The target was a bacterial DUF1599 domain-containing protein.

Target sequence: MNKVEIHKEICNTLHDTYKAKNADYGDSFSKVRQEYPKAILIRLMDKLERLKRLYEIDYEPQVDESINDTLLDLANYAILELIEREAE

Starting minibinder sequence: MKEEMKKLVASLRKRPSSEAMYNFLAEQIAKGGGGEISDEFVDTMIEVSEAIKKKTEEAEKRKAKLYDKMEDIIDAL

Predicted complex (target, then binder):
């Protein structure tokens, strides 16, 4: 599988996650953002803190999977912010 | 609200956590009670999050000062 196909597959995963959890992600994220516009920074820094800790651990399949999950979560929050900016 | 905010700061002194700060904001919004949390308090949370990434002695001193600032903000409510 080439990198263009891998990129599309990751985007599809993010989209499927968004659709499945839209009420939990979208409404809560939007409400917090409306009152505290900068709170997204705290959320993204939380994910970076977790990534830093995971990268300090020696390789194991569970650590590798946790890195992937954290990266996907980080990307999804960035997309949630972009959605709110577009909807303004 | 003051008491809940003081409990958050006490928790952060024990275990610094960006997740705890975000979840606190989200919880207060869900309860309809976010109005007492000022922009300055949130800006201070962001500075705490930045300091959490660093494990240096300077970062530990910075967090302690930020927690003191958070308590001062709470006391002024």
């Amino acid at each position: 599988m080439n990198k263009v196909e891998i990129h599309k597959e990751i985007c599809n995963t993010l989209h499927d996650t968004y659709k499945a959890k839209n009420a939990d992600y979208g409404d809560s994220f939007s409400k917090v953002r409306q009152e505290y516009p900068k709170a997204i920074l705290i959320r993204l820094m939380d994910k970076l803190e977790r990534l830093k800790r995971l990268y300090e651990i020696d390789y194991e399949p569970q650590v590798d999977e946790s890195i992937n999950d954290t990266l996907l979560d980080l990307a999804n929050y960035a997309i949630l912010e972009l959605i709110e900016r577009e909807a303004e | 609200m003051k008491e809940e905010m003081k409990k958050l700061v006490a928790s952060l002194r024990k275990r610094p956590s960006s997740e705890a700060m975000y979840n606190f904001l989200a919880e207060q919004i869900a309860k309809g009670g976010g109005g007492e949390i000022s922009d300055e308090f949130v800006d201070t949370m962001i500075e705490v999050s930045e300091a959490i990434k660093k494990k240096t002695e300077e970062a530990e001193k910075r967090k302690a000062k930020l927690y003191d600032k958070m308590e001062d903000i709470i006391d002024a409510l």

Every structure and binding effect described here was computed rather than measured.

## Variant 1: Y22M

The takeaway for Y22M was that predicted binding deteriorated relative to the starting design, the first reference. Tyr22, in the binder's second helix, had rested against target Val32, Ala39 and Arg43. With methionine there, the binder could not be placed reliably on the target. A flexible chain was probably a poor stand-in for a broad ring, which can cover both small nonpolar groups and an arginine's stem.

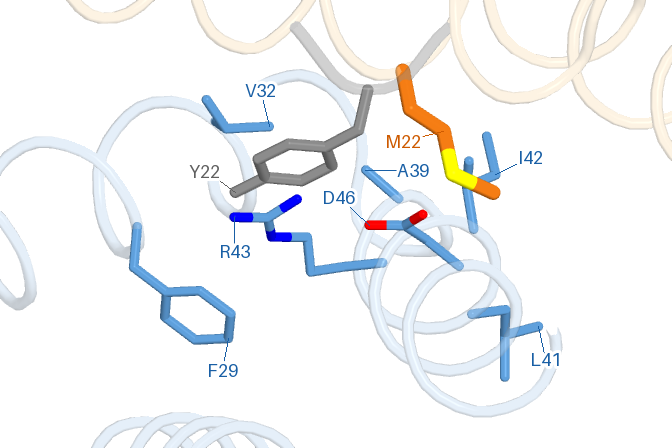
Y22M laid onto the reference pose, with the old side chain in gray, the new one in orange, and target residues including Val32, Ala39 and Arg43 in blue. Dashes in these pictures mark polar contacts in a single prediction; the text counts only contacts that most of the models share.

## Variant 2: I46F

Given I46F, modelled binding to the target dropped. Ile46, in the binder's third helix, had fitted against target Lys38, Leu41 and Ile42, whereas the variant yielded no dependable complex. Phenylalanine kept the position hydrophobic, so the likelier problem was the size and shape of its rigid ring.

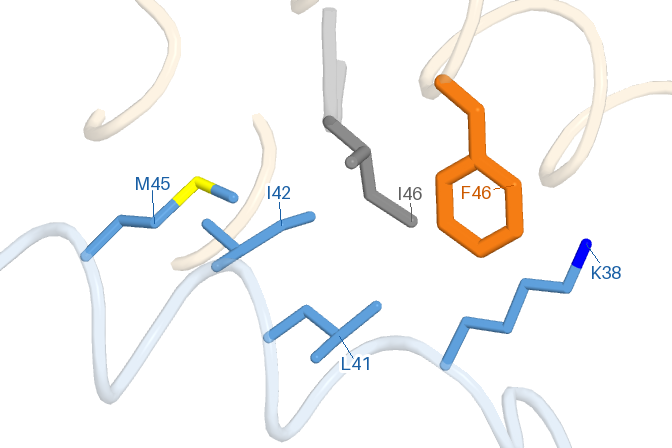
I46F laid onto the reference pose, beside target Lys38, Leu41, Ile42 and Met45.

## Variant 3: I29F

The prediction was that I29F weakened binding. Ile29, in the binder's second helix, had touched target Lys31, Val32, Glu35 and Tyr36. An aromatic ring can pair well with a tyrosine, but this variant's position on the target was uncertain. There may have been too little room for a larger side chain.

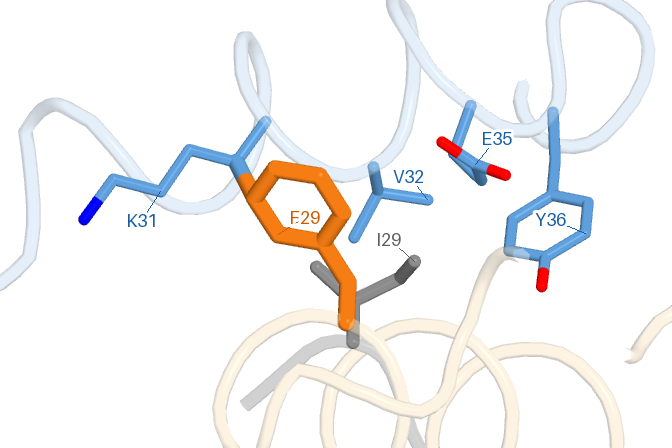
I29F with target Lys31, Val32, Glu35 and Tyr36.

## Variant 4: Y22T

For Y22T, the upshot was poorer predicted binding. No trustworthy arrangement of the two chains emerged once the binder lost the ring that lay on target Val32, Ala39 and Arg43. Threonine retains a hydroxyl but is much shorter and less suited to a helix. Together with Y22M, this suggested that the site needed tyrosine's reach and flat surface.

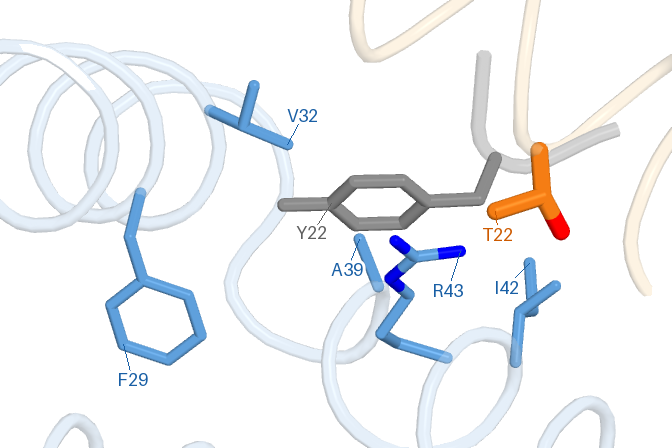
Y22T superimposed on the reference pose, near target Phe29, Val32, Ala39, Ile42 and Arg43.

## Variant 5: I52N

With I52N, computed binding rose. Ile52, in the binder's third helix, had pressed against target Glu49, while the asparagine only grazed that residue. No new contact explained the gain, although a polar amide may have been a better neighbor for a charged carboxylate than a hydrocarbon was. I52N was carried forward, and this variant became the reference.

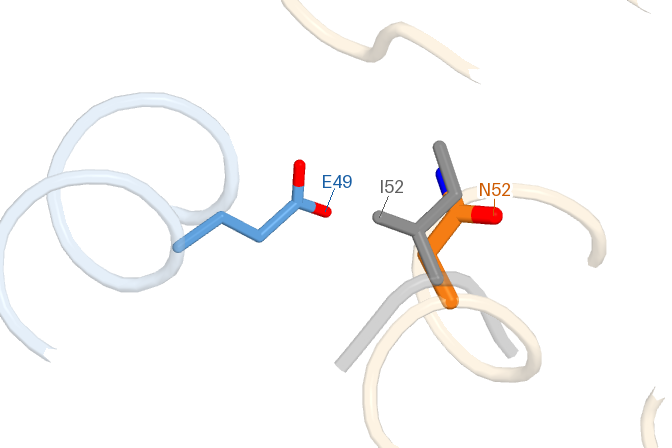
I52N next to target Glu49.

## Variant 6: I29K

I29K was expected to weaken binding relative to the new reference. In principle, a lysine replacing binder Ile29 could have paired with target Glu35, but the bound arrangement was too uncertain to show this. Its long chain may have been hard to fit beside target Val32 and Tyr36, and it also brought a like charge toward target Lys31.

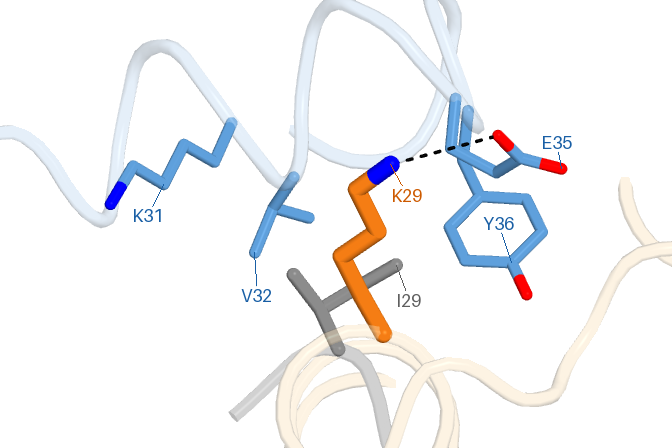
I29K among target Lys31, Val32, Glu35 and Tyr36.

## Variant 7: M21A

The result for M21A was a decline in predicted binding. Met21, in the binder's second helix, had only brushed target Ile42, yet trimming it to alanine left no convincing complex. So slight a contact did not readily explain the loss. The methionine may also have supported the binder's own packing.

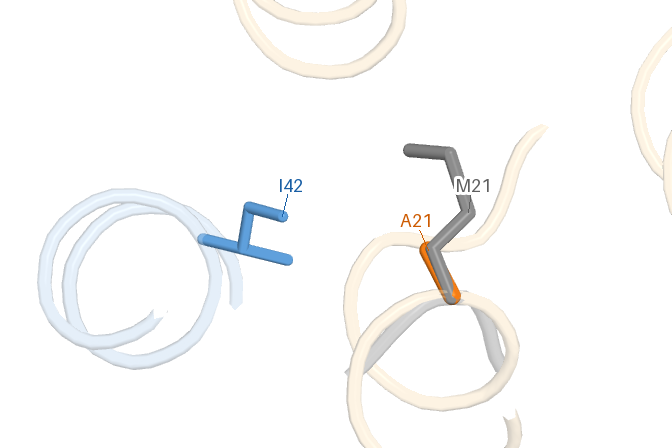
M21A beside target Ile42.

## Variant 8: S18Y

Modelled binding fell with S18Y. Ser18, in the binder's second helix, had sat against target Asp46 and formed a hydrogen bond with Glu49. The tyrosine spread across target Met45, Asp46 and Glu49 but did not keep that bond.

Elsewhere, binder Met21 settled against target Ile42 and binder Asp43 against target Lys38, while binder Met45 lost its packing with target Ile42, as did binder Ser49 with target Met45. The large ring appeared to cost a well-matched polar interaction at an acidic patch and to disturb the neighboring helix's fit.

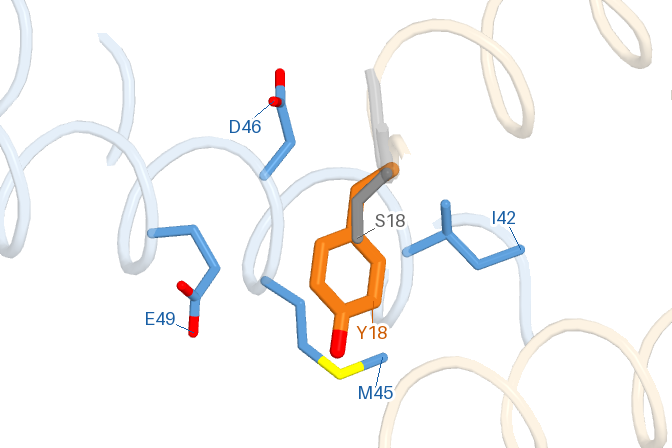
S18Y with target Ile42, Met45, Asp46 and Glu49.

## Variant 9: I29M

The prediction for I29M was much weaker binding. Methionine preserved the nonpolar character that binder Ile29 had presented to target Lys31, Val32, Glu35 and Tyr36, but the variant had no well-defined placement. Like phenylalanine and lysine, it extends farther than isoleucine, which again pointed to limited space.

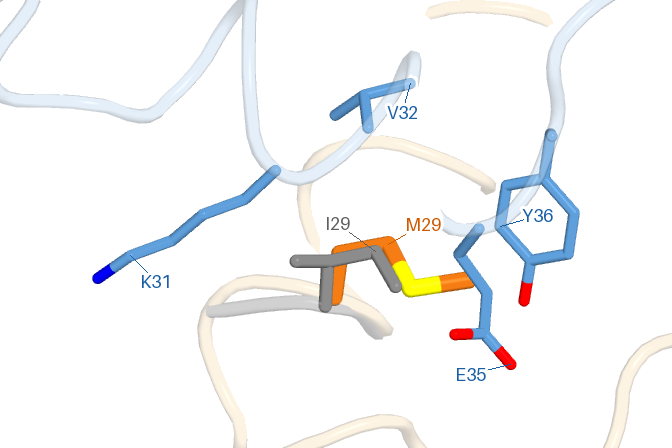
I29M laid onto the reference pose, facing target Lys31, Val32, Glu35 and Tyr36.

## Variant 10: A26Y

The takeaway for A26Y was a sharp deterioration in computed binding. Ala26, in the binder's second helix, had made only glancing contact with target Val32. With tyrosine there, the complex could not be modelled with confidence. A light contact need not mean spare room, and the ring probably crowded the target.

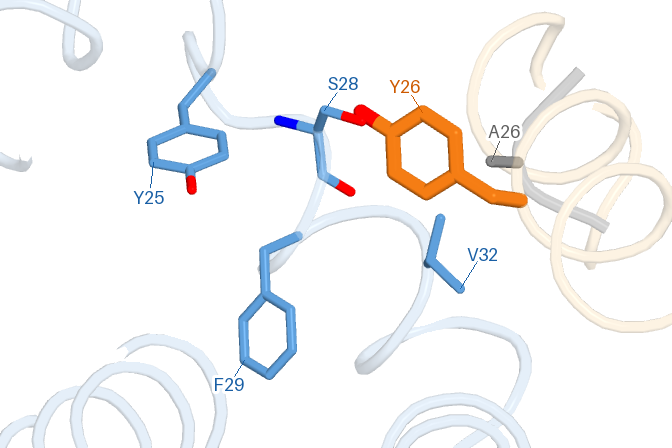
A26Y overlaid on the reference pose, with target Tyr25, Ser28, Phe29 and Val32.

## Variant 11: I37L

Given I37L, predicted binding dropped steeply. Ile37, in the loop between the binder's second and third helices, had leaned on target Tyr36, and the leucine variant gave no reliable bound structure. The two side chains differ in branching rather than size, so isoleucine's branch near the backbone may have shaped the loop around the target ring. The contact alone did not account for so large a loss.

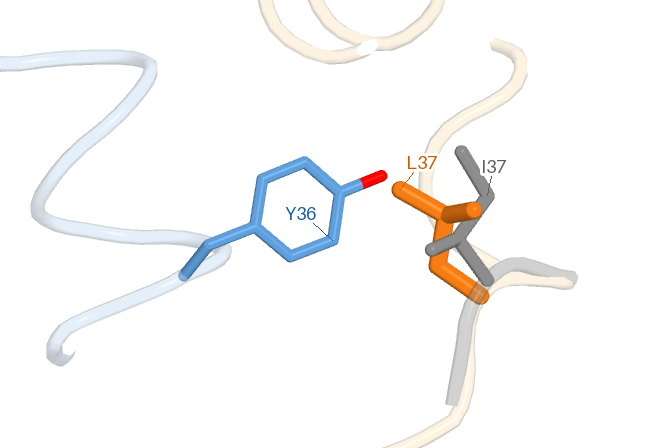
I37L laid onto the reference pose, next to target Tyr36.

## Variant 12: D43L

D43L was expected to weaken binding greatly. Asp43, in the binder's third helix, had formed a salt bridge with target Lys38. Leucine cannot pair with a charge, and the variant's placement was left unresolved. The salt bridge had plausibly helped to hold this helix in register with the target.

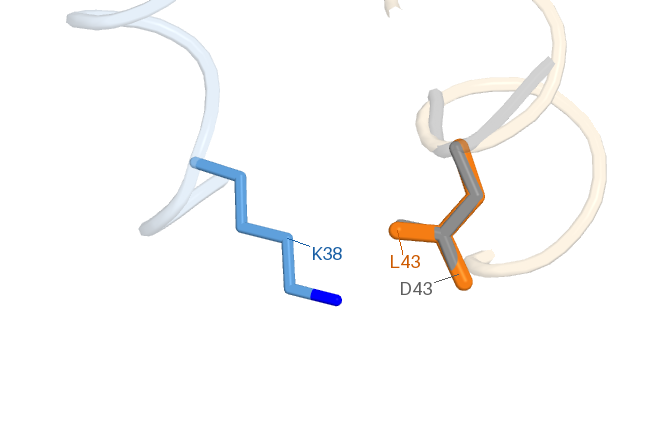
D43L superimposed on the reference pose, beside target Lys38.

## Variant 13: Y22L

For Y22L, the upshot was far poorer predicted binding. Leucine is hydrophobic and favors helices, but no credible complex showed it taking over binder Tyr22's contacts with target Val32, Ala39 and Arg43. Methionine, threonine and leucine had now all fallen short, consistent with a need for the aromatic ring, though none separated the ring's role from that of its hydroxyl.

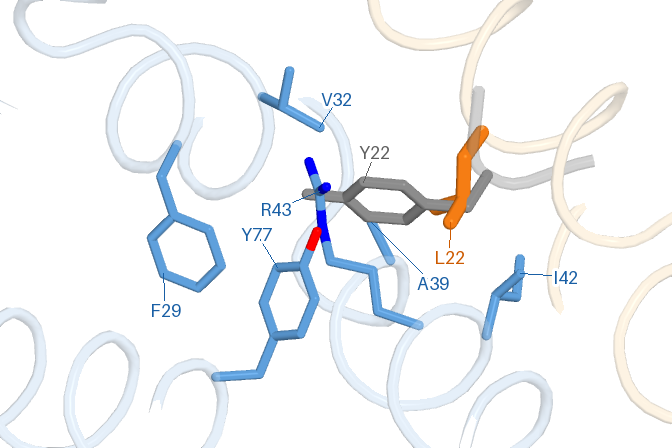
Y22L with target residues including Val32, Ala39, Arg43 and Tyr77.

## Variant 14: I29A

With I29A, modelled binding rose substantially. Binder Ala29 gave up isoleucine's contact with target Lys31 but still met Val32, Glu35 and Tyr36. Nearby, binder Leu25 gained a contact with target Ala39, while binder Val42 lost one with target Tyr36.

The small, helix-favoring alanine probably let the second helix seat more comfortably, an interpretation that also fitted the losses with three longer side chains. The variant, carrying I29A/I52N, became the reference.

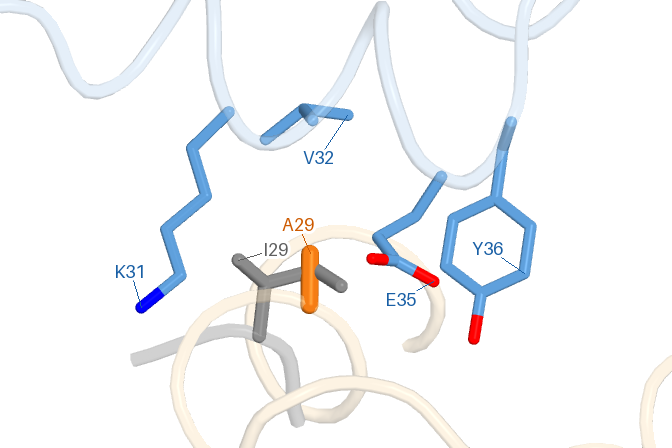
I29A facing target Lys31, Val32, Glu35 and Tyr36.

## Variant 15: K53L

The prediction was that K53L strengthened binding. Lys53, in the binder's third helix, had engaged target Lys52 through a backbone hydrogen bond. Leucine kept that bond and added packing against target Met45, Leu48 and Glu49. It likely helped by covering a largely nonpolar patch that the lysine had left unused. The reference now carried I29A/I52N/K53L.

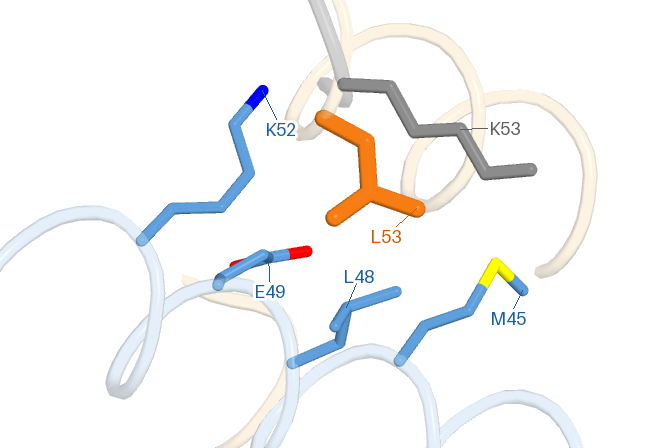
K53L with target Met45, Leu48, Glu49 and Lys52.

## Variant 16: I46N

The result for I46N was that predicted binding held about steady. In the reference, binder Ile46 lay against target Lys38 and Ile42. Asparagine kept the Ile42 contact and exchanged the packing on Lys38 for a hydrogen bond to its backbone, which may have offset the lost hydrophobic surface. Set beside I46F, this suggested that size mattered more here than polarity. The substitution was not carried forward.

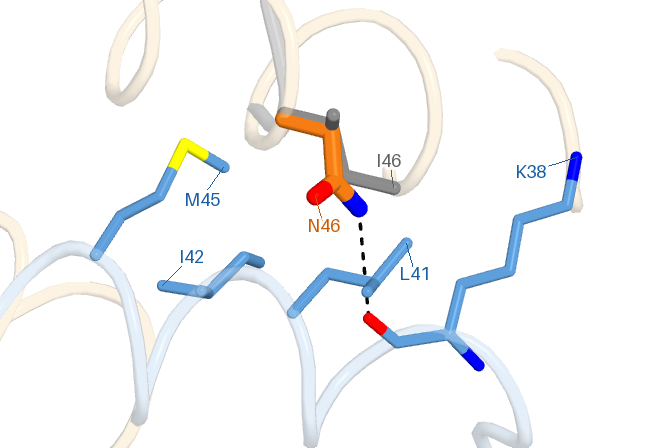
I46N near target Lys38, Leu41, Ile42 and Met45.

## Variant 17: S49Y

Computed binding fell sharply with S49Y. Ser49, in the binder's third helix, had rested on target Met45. The tyrosine touched both Met45 and Glu49 of the target and formed a hydrogen bond to the Met45 backbone.

However, binder Glu50 lost its contact with target Met45, binder Leu53 came away from target Met45 and Leu48, and binder Lys55 ended up near the like-charged target Lys52. The ring seemed to make its own contacts by displacing its neighbors', and the reference was left unchanged.

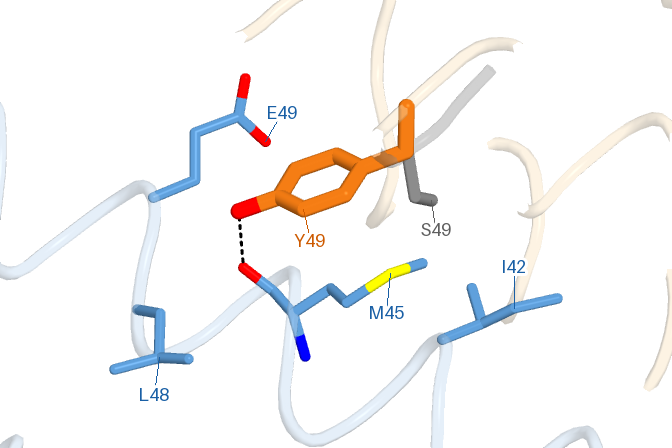
S49Y among target Ile42, Met45, Leu48 and Glu49.

## Final design

The best design was variant 15, carrying I29A/I52N/K53L. It was predicted to bind far better than the starting design, and its interface was modelled with confidence.

Final sequence: MKEEMKKLVASLRKRPSSEAMYNFLAEQAAKGGGGEISDEFVDTMIEVSEANLKKTEEAEKRKAKLYDKMEDIIDAL

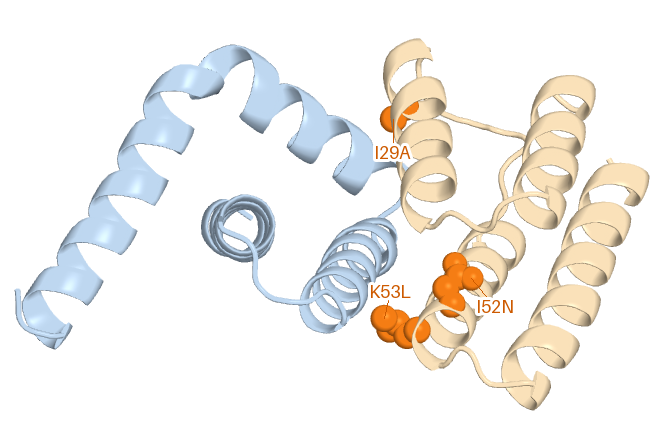
The whole final complex, with the target in pale blue, the binder in pale orange and the I29A/I52N/K53L side chains as orange spheres.

## What the target wanted from a binder

On the binder's second helix, the predictions favored tyrosine at position 22, lying across target Val32, Ala39 and Arg43, with alanines at 26 and 29 where space appeared tight. They preferred serine to tyrosine at 18, where it hydrogen-bonded to target Glu49, and methionine to alanine at 21. Target Tyr36 was a focus of the final interface, met by binder Leu25, Gln28, Ala29 and Ile37 and by a backbone hydrogen bond from binder Gly34.

On the third helix, the predictions favored aspartate at 43 opposite target Lys38, a medium-sized residue at 46 against target Ile42, and a small one at 49 against target Met45. They also favored polar asparagine at 52 beside target Glu49, and leucine at 53 to cover target Met45 and Leu48.

The changes to avoid in the binder, by the same predictions, were added bulk at 18, 26, 29, 46 or 49, loss of the ring at 22 or the charge at 43, and even the conservative exchange of isoleucine for leucine at 37.